Client: The target is a Lactobacillus HicB family antitoxin from a type II toxin-antitoxin system, possibly just one domain: MKSLTYKGYQGNIEEKQDFFFGHVLGLQNTIISYEGRNLKELEKDFRAGIDDYLENCRLQQVEPEKAKYWAQ

The starting antibody Fv, numbered sequentially along each chain, is: VH: QVQLQQSGTELMRPGASVKISCKAFGYTFKYDRMNWMKQRPGQGLDWIGYILPRNGMTTNNRKFKGKATLTVDRSSSTAYMELSSLTSEDSAVYYCARGFDYGLLFDYWGQGTLVTVSA VL: DIVLTQSPTYLAVSLGQRATISCRASESYFLNGFVLMHWYQQKPGQPPKLLIYRGSLPASGIPARFSGSGSRTDFTLTINPVETDDVATYYCQQHGPRTTTFGSGTKLEIK

Structure prediction before any mutation:
């Protein structure tokens, strides 16, 4: 099973046509999605999306949502 | 508060091109896909496509491939749509909207830009 | 391509009664177990406004008289009781990753 992991978050990998995309798993209230033309760009966007989310949380002085445990 | 402010009415001739803008306020522009929709007078909504500002990648509805070109200027938090080779069929109100849920849940919309193409 | 069949095209309802709008999709899409079906209200001269998202969740500030229900490919927007402020056109929308479509719309009037 293909997946991405960064800073405690896990994301899936889906492929359609010549394009990759996914979203961070296990979040109830937060949606972090990412996309790329290849797997290298996909992972870069995944990491950037998480970094952007965490920075926004810091600026808003809120705790980042942690992924709930899931059976995968 | 999230706000999307669109450029004003465009009166155009057939064959011309027009570029309309959507400036974002109240959120971090690069995080969320920006979408464009077309609505002809008295008609329903057609999705044109989206652009993800952080990487510039676009996805267009097949119906509008070659008609609409989506770009962004991240420094000004502004999205653009250029419509080429205008015909009367392009006369419509065009909306921008911020997208959620794979970028396609439209929680905030611009006020709309009327484009009129007359012979 | 997603095909949405929205009915009825035109709906006249007495003030204070129930209005029911139907949307049927050719396929289903989910994110984290939520259906990716949404409802919008549009009044003349205004952009659409999100009413109900993910099938049944009310958007911020939406009165309780608006509710969404349904499963898989059959979805319903219910307005109960209908008020004069509800005169508008209503659209359903379904999407997956990288594709979406809107229903053709239902114009609600008070009879």
């Amino acid at each position: 099973m293909k997946s991405l992991t960064y800073k405690g978050y896990q994301g899936n990998i889906e492929e359609k046509q010549d394009f990759f995309f996914g979203h961070v798993l296990g979040l109830q209230n937060t949606i972090i999605s990412y996309e790329g033309r290849n797997l290298k760009e996909l992972e870069k966007d995944f990491r950037a999306g998480i970094d952007d989310y965490l920075e926004n949380c810091r600026l808003q002085q809120v705790e980042p949502e942690k992924a709930k445990y899931w059976a995968q | 508060q999230v706000q999307l402010q669109q450029s004003g009415t465009e009166l155009m001739r057939p064959g011309a091109s027009v570029k309309i803008s959507c400036k974002a306020f109240g959120y971090t522009f690069k995080y969320d896909r920006m979408n464009w929709m077309k609505q002809r007078p008295g008609q329903g909504l057609d999705w044109i496509g989206y652009i993800l500002p952080r990487n510039g990648m676009t996805t267009n509805n097949r119906k509008f491939k070659g008609k609409a070109t989506l770009t962004v200027d991240r420094s000004s938090s502004t999205a653009y749509m250029e419509l080429s080779s205008l015909t009367s069929e392009d006369s419509a109100v065009y909306y921008c909207a911020r997208g959620f849920d794979y970028g396609l849940l439209f929680d905030y919309w611009g006020q709309g830009t009327l484009v009129t193409v007359s012979a | 391509d997603i095909v949405l069949t929205q009915s009825p095209t035109y709906l006249a309802v007495s003030l204070g009664q129930r209005a029911t709008i139907s949307c049927r999709a050719s396929e289903s899409y989910f994110l984290n177990g939520f259906v990716l079906m949404h409802w919008y209200q549009q009044k003349p001269g205004q952009p659409p406004k999100l009413l109900i998202y993910r099938g049944s969740l009310p958007a911020s500030g939406i009165p309780a008289r608006f509710s969404g229900s349904g499963s898989r490919t059959d979805f319903t927007l219910t307005i109960n009781p209908v008020e004069t402020d509800d005169v508008a056109t209503y659209y359903c929308q379904q999407h997956g990753p990288r594709t979406t479509t809107f229903g053709s719309g239902t114009k609600l009037e008070i009879k």

Where is the site?

Consultant: It spans target strands carrying Phe19, Phe21, His23 and Glu35, a loop from Val24 to Ile31, and a helical face with Asp45 and Asp52. All structures and binding changes here are computed predictions, not observations.

Client: Does VH Arg54Lys with VL Asn32Tyr retain, exceed or fall short of the parent's binding?

Consultant: It is predicted to fall short. VH Arg54, in CDR-H2, forms a salt bridge with target Asp45, while VL Asn32, in CDR-L1, lies against His23 and hydrogen-bonds to the Leu27 backbone. Lysine keeps the charge with less reach, and tyrosine replaces a compact amide with a bulky ring. The variant has no reliable pose, so either could be responsible.

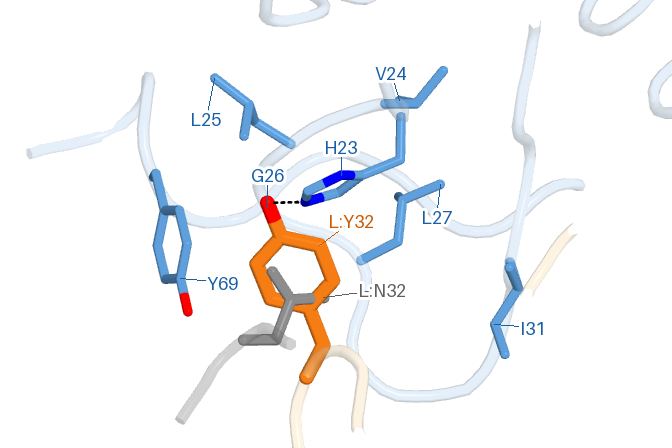
VL Asn32Tyr near target His23 and Leu27, with the old side chain gray, the new one orange and target residues blue. The close-ups each come from a single predicted structure, whose polar contacts are dashed; only those that persist from model to model count as bonds in the text.

Client: Gain, loss or no change from VH Arg54His with VH Tyr102Arg?

Consultant: A predicted loss. Histidine is short and mostly neutral, a poor substitute opposite target Asp45. Tyr102, in CDR-H3, hydrogen-bonds to target His23, and arginine puts a charge in place of its ring. Without a dependable pose, both explanations are inferences.

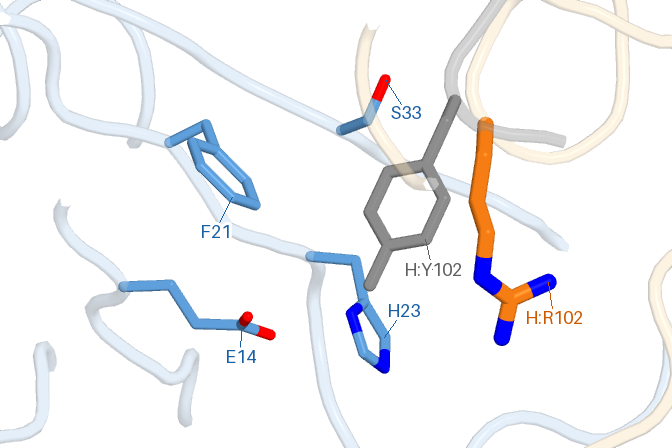
VH Tyr102Arg overlaid on the parent's pose, near target Phe21, His23 and Ser33.

Client: Should VH Asn55Leu with VL Arg54Leu go into affinity maturation?

Consultant: No; the pair is expected to undermine binding. VH Asn55, in CDR-H2, only grazes target Glu35 and Asp45, and VL Arg54, in CDR-L2, only brushes Ile31. Leucine may be unwelcome beside two acids, but such faint contacts explain little, and the variant's placement is uncertain.

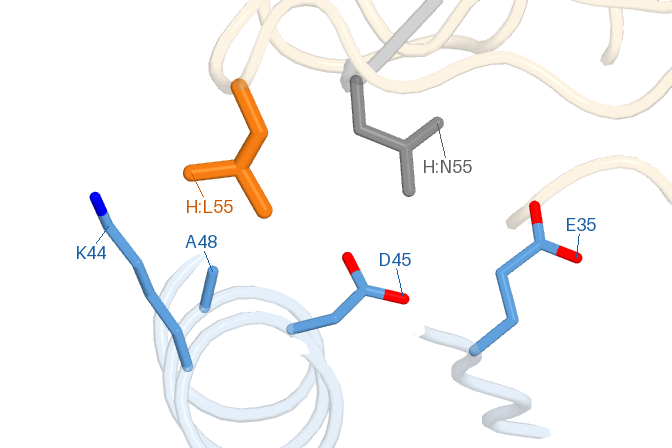
VH Asn55Leu near target Glu35 and Asp45.

Client: How does VH Tyr102Asn with VL Asn32Arg compare with the parent?

Consultant: It falls short in the predictions, with no settled pose. Both positions meet target His23. Asparagine offers much less surface than the VH ring, and arginine may be too long to reproduce the VL hydrogen bond to the Leu27 backbone.

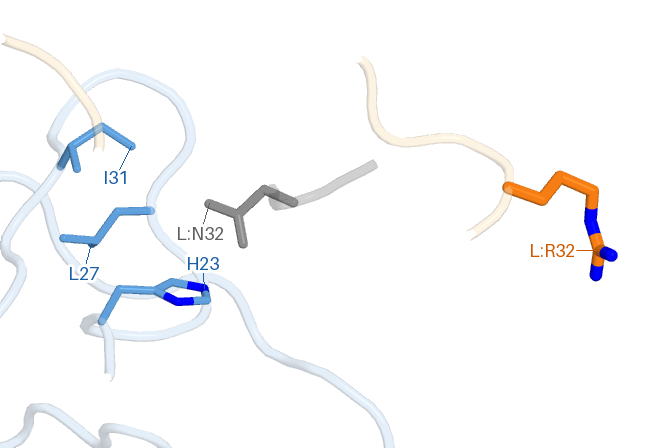
VL Asn32Arg overlaid on the parent's pose, near target His23, Leu27 and Ile31.

Client: Is VL Asn32Gly with VL Arg54Lys a gain, a loss or neither?

Consultant: A computed loss. Glycine removes the side chain that meets target His23 and Leu27, whereas lysine is a mild change at a marginal contact with Ile31. That casts suspicion on glycine, though the pose is unresolved and neither mutation appears alone.

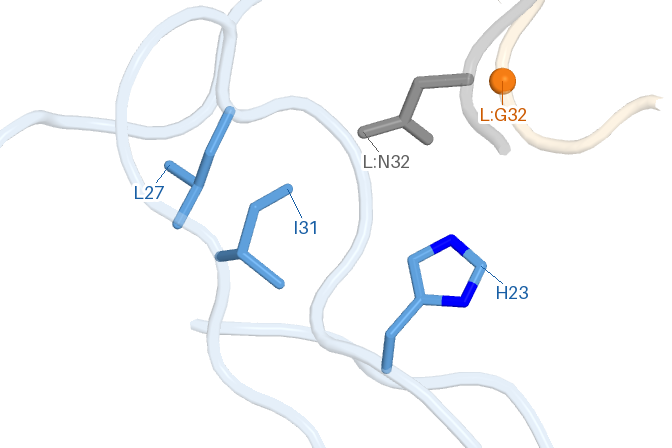
VL Asn32Gly overlaid on the parent's pose, near target His23, Leu27 and Ile31.

Client: Is VH Arg33Leu with VL Pro97Tyr worth carrying forward?

Consultant: No; modelled binding weakens. Leucine cannot replace the salt bridge from Arg33, in CDR-H1, to target Glu35. Pro97, in CDR-L3, rests on target Phe21, where tyrosine could be too large. No trustworthy pose emerges, and the starting design remains the parent.

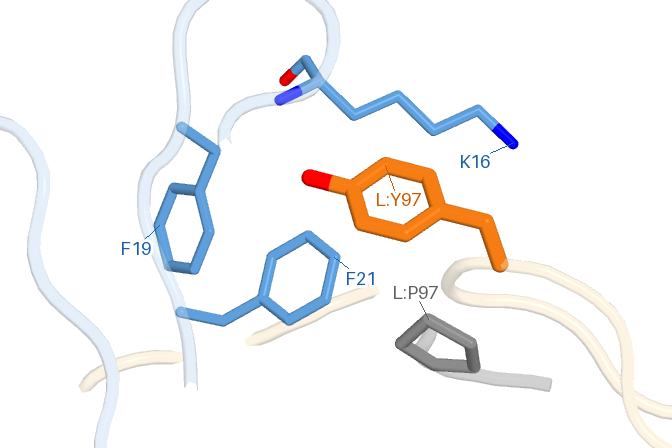
VL Pro97Tyr overlaid on the parent's pose, near target Phe19 and Phe21.

Client: Does VH Tyr102Phe with VL Leu31Ile match, exceed or trail the parent?

Consultant: It exceeds the parent's predicted binding and replaces it. VH Phe102 gives up the hydrogen bond to target His23 and packs against His23, Ile31 and Ser33. VL Ile31, in CDR-L1, touches His23 as leucine does. Broader nonpolar contact may explain the gain, which comes despite VH Leu52 loosening from Glu35 and VL Asn32 losing its bond to the Leu27 backbone.

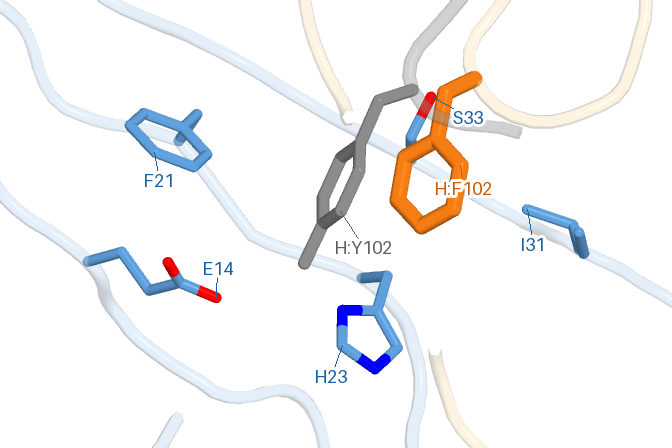
VH Tyr102Phe near target His23, Ile31 and Ser33.

Client: Gain, loss or no change from VH Met57Ile with VL Phe34Arg?

Consultant: A large predicted loss. VH Met57, in CDR-H2, covers target Phe19, Glu35, Gly36 and Arg37, while VL Phe34, in CDR-L1, covers Gln28, Asn29 and Ile31. Isoleucine stays hydrophobic, but arginine brings charge to an uncharged patch and is the likelier culprit. The variant cannot be placed reliably.

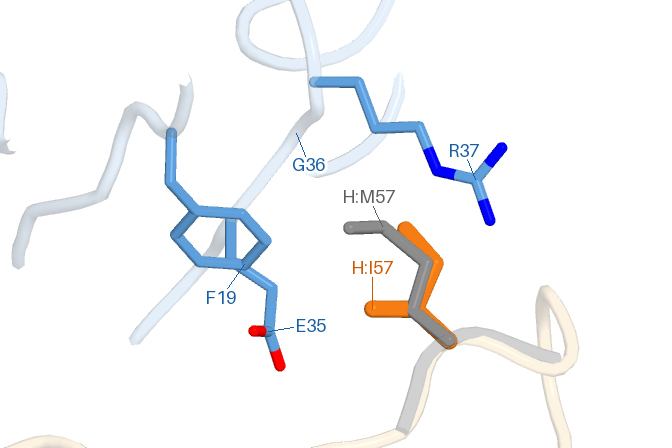
VH Met57Ile overlaid on the parent's pose, near target Phe19, Glu35, Gly36 and Arg37.

Client: Should maturation include VH Thr28Ser with VH Asp101Val?

Consultant: No; they are predicted to reduce binding. Thr28, in CDR-H1, has no lasting target contact, and Asp101, in CDR-H3, sits against target Ile31. Valine would seem to suit that neighbor, so the contacts don't explain the result, and the new pose is uncertain.

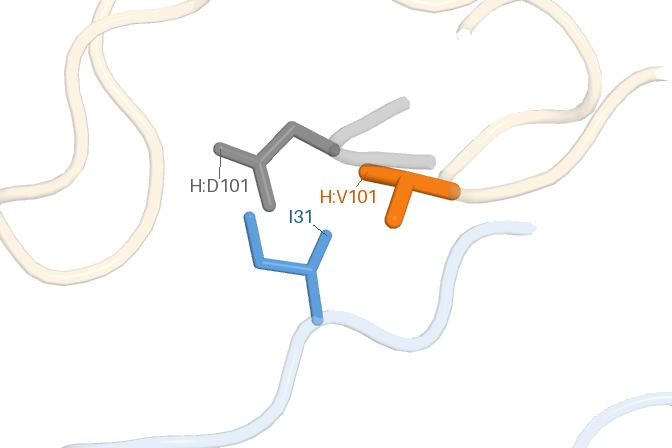
VH Asp101Val beside target Ile31.

Client: Where does VH Tyr31Ser with VH Phe102Leu stand against the parent?

Consultant: It roughly retains predicted binding, and the parent stays. Ser31, in CDR-H1, keeps tyrosine's contact with target Asp52 and adds a hydrogen bond to it. Leu102 holds target Ile31 but lets go of His23 and Ser33. The effects may cancel, or both may be small.

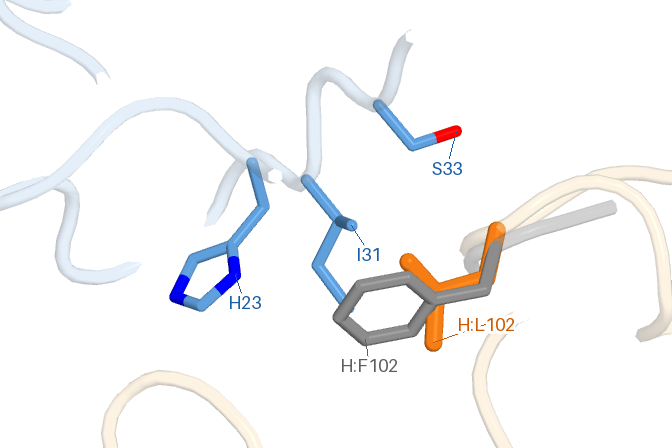
VH Phe102Leu near target His23, Ile31 and Ser33.

Client: Any gain or loss from VH Phe102Val with VL Pro97Asp?

Consultant: Essentially no computed change, so neither is adopted. VH Val102 keeps only target Ile31, and VH Asp101 loses its contact there. VL Asp97 still meets Phe21, although its charge lies near target Glu14. Smaller hydrophobic side chains appear tolerable at VH 102, perhaps because they still reach Ile31.

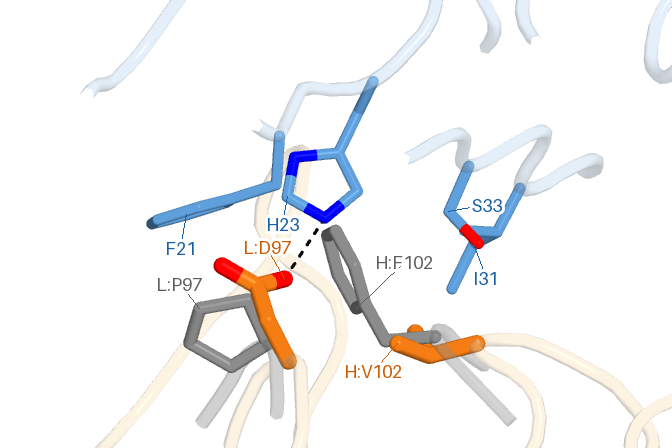
VH Phe102Val and VL Pro97Asp near target Phe21, His23, Ile31 and Ser33.

Client: Should VH Met57Ile with VL Phe34Met go forward?

Consultant: Yes; predicted binding rises greatly, making this the parent. VH Ile57 keeps target Phe19, Glu35 and Gly36 but drops Arg37. VL Met34 covers Gln28, Asn29 and Ile31 as phenylalanine does, and VL Asn32 regains its bond to the Leu27 backbone. Flexible methionine may let the loop settle better, though the credit belongs to the pair. The earlier Met57Ile variant differs only in having arginine at VL 34, so the predictions strongly prefer methionine to arginine there.

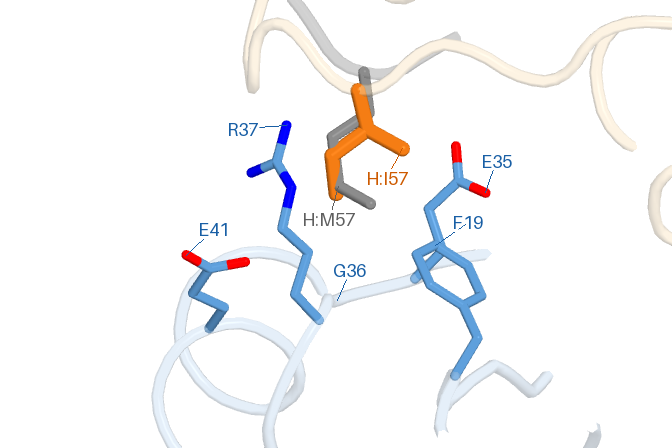
VH Met57Ile near target Phe19, Glu35, Gly36 and Arg37.

Client: Does VH Leu52Ser with VH Leu104Phe retain, exceed or fall short of that?

Consultant: It is predicted to exceed it and becomes the parent. In CDR-H2, Leu52 skims target Glu35 and Asp45, and serine skims only Glu35. Position 104, in CDR-H3, makes no steady target contact either way. The benefit looks indirect: VH Arg54 now hydrogen-bonds to the target's Ser33 backbone and packs on Gly49, and VH Asn55 hydrogen-bonds to Glu35. Serine may make room for them, but phenylalanine could also contribute.

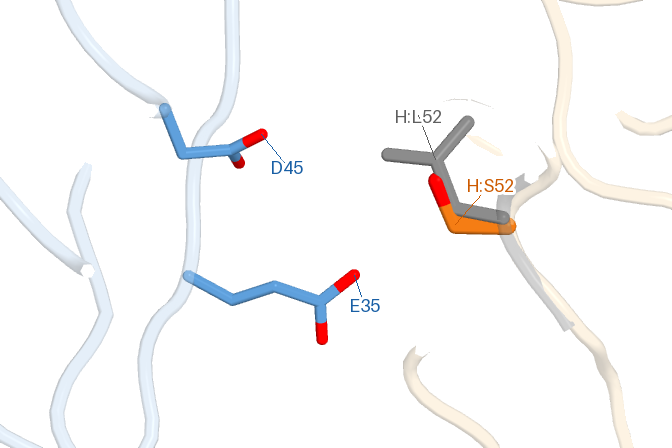
VH Leu52Ser near target Glu35 and Asp45.

Client: Gain, loss or no change from VH Tyr50Lys with VH Asp101Leu?

Consultant: A large modelled loss. Tyr50, in CDR-H2, both packs against target Glu35 and hydrogen-bonds to it; lysine forms a salt bridge instead. Leu101 only grazes target Ile31 and Ser33, where aspartate packs against Ile31. Elsewhere, VH Lys30 loses its salt bridge to Asp52, VH Tyr31 leaves Asn56, and VH Arg54 loses its Ser33 backbone bond. One new charge pair apparently cannot make up for that wider disruption.

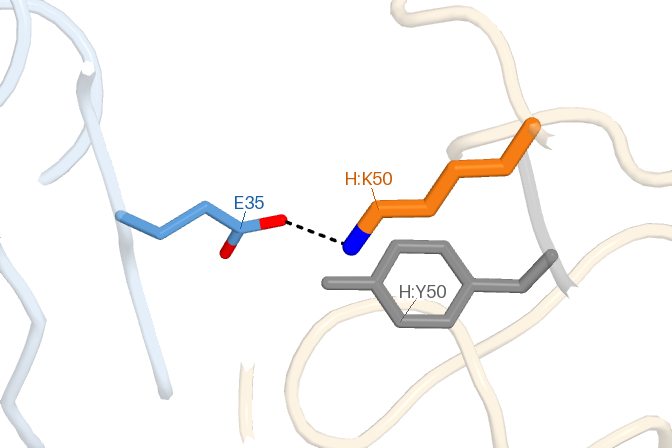
VH Tyr50Lys beside target Glu35.

Client: Do VH Tyr31Asn and VL Ile31Thr belong in the maturation set?

Consultant: No; they are expected to undermine binding severely. In this parent, VH Tyr31 packs on target Asp52 and Asn56 and hydrogen-bonds to Glu55, while VL Ile31 touches target His23 and Ile31. Both replacements shed nonpolar surface, and no credible pose results. Serine is tolerated at VH 31 in an earlier parent, so the missing ring may not be the whole explanation.

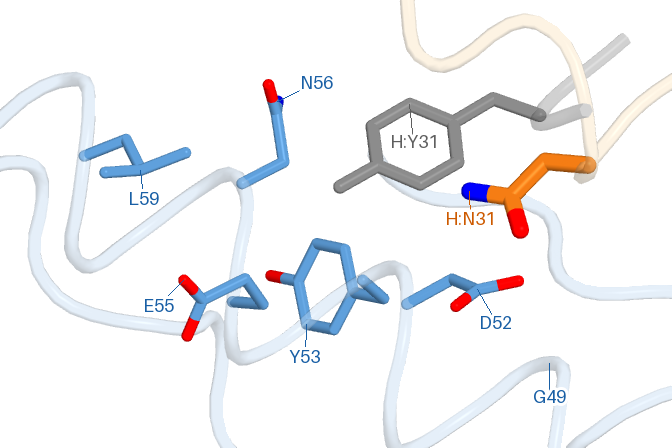
VH Tyr31Asn near target Asp52, Glu55 and Asn56.

Client: Which design is best overall?

Consultant: The one carrying VH Leu52Ser, Met57Ile, Tyr102Phe and Leu104Phe with VL Leu31Ile and Phe34Met. It is predicted to bind far better than the start, with a confidently modelled interface.

Its sequence is: VH: QVQLQQSGTELMRPGASVKISCKAFGYTFKYDRMNWMKQRPGQGLDWIGYISPRNGITTNNRKFKGKATLTVDRSSSTAYMELSSLTSEDSAVYYCARGFDFGFLFDYWGQGTLVTVSA VL: DIVLTQSPTYLAVSLGQRATISCRASESYFINGMVLMHWYQQKPGQPPKLLIYRGSLPASGIPARFSGSGSRTDFTLTINPVETDDVATYYCQQHGPRTTTFGSGTKLEIK

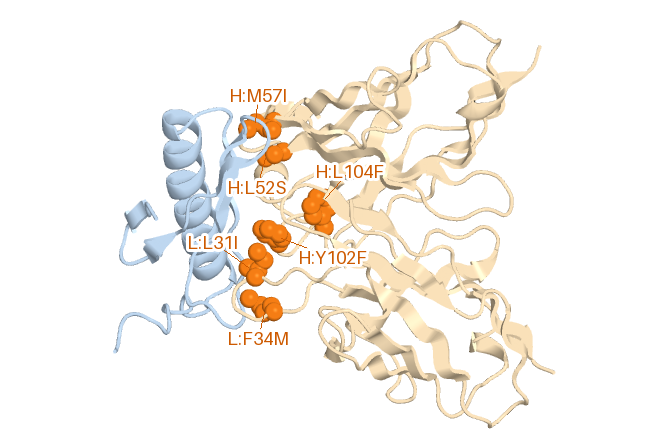
The final complex, with the target pale blue, the binder pale orange and side chains that differ from the start as orange spheres.

Client: What does this target want from a binder?

Consultant: The predictions favor positive charges and hydrogen-bond donors facing its acids: VH Lys30 at Asp52, Arg33 and Tyr50 at Glu35, Arg54 at Asp45, and Asn55 between Glu35 and Asp45. VH Tyr31 lies along the helix, and a small serine suits VH 52, at least alongside Phe104.

Over target His23 and Ile31 and the adjoining loop, they favor hydrophobic side chains at VH 102, VL 31 and VL 34, with VL Asn32 bonding to the Val24 and Leu27 backbone and VL Arg54 to that of Asn29. VH Ile57, VL Pro97 and VL Arg98 cover target Phe19 and Phe21.

They argue most clearly against arginine at VL 34. They also discourage replacing VH Arg54 or VL Asn32, putting hydrophobic residues at VH 101, or making VH 102 strongly polar, though those cautions all rest on paired mutations.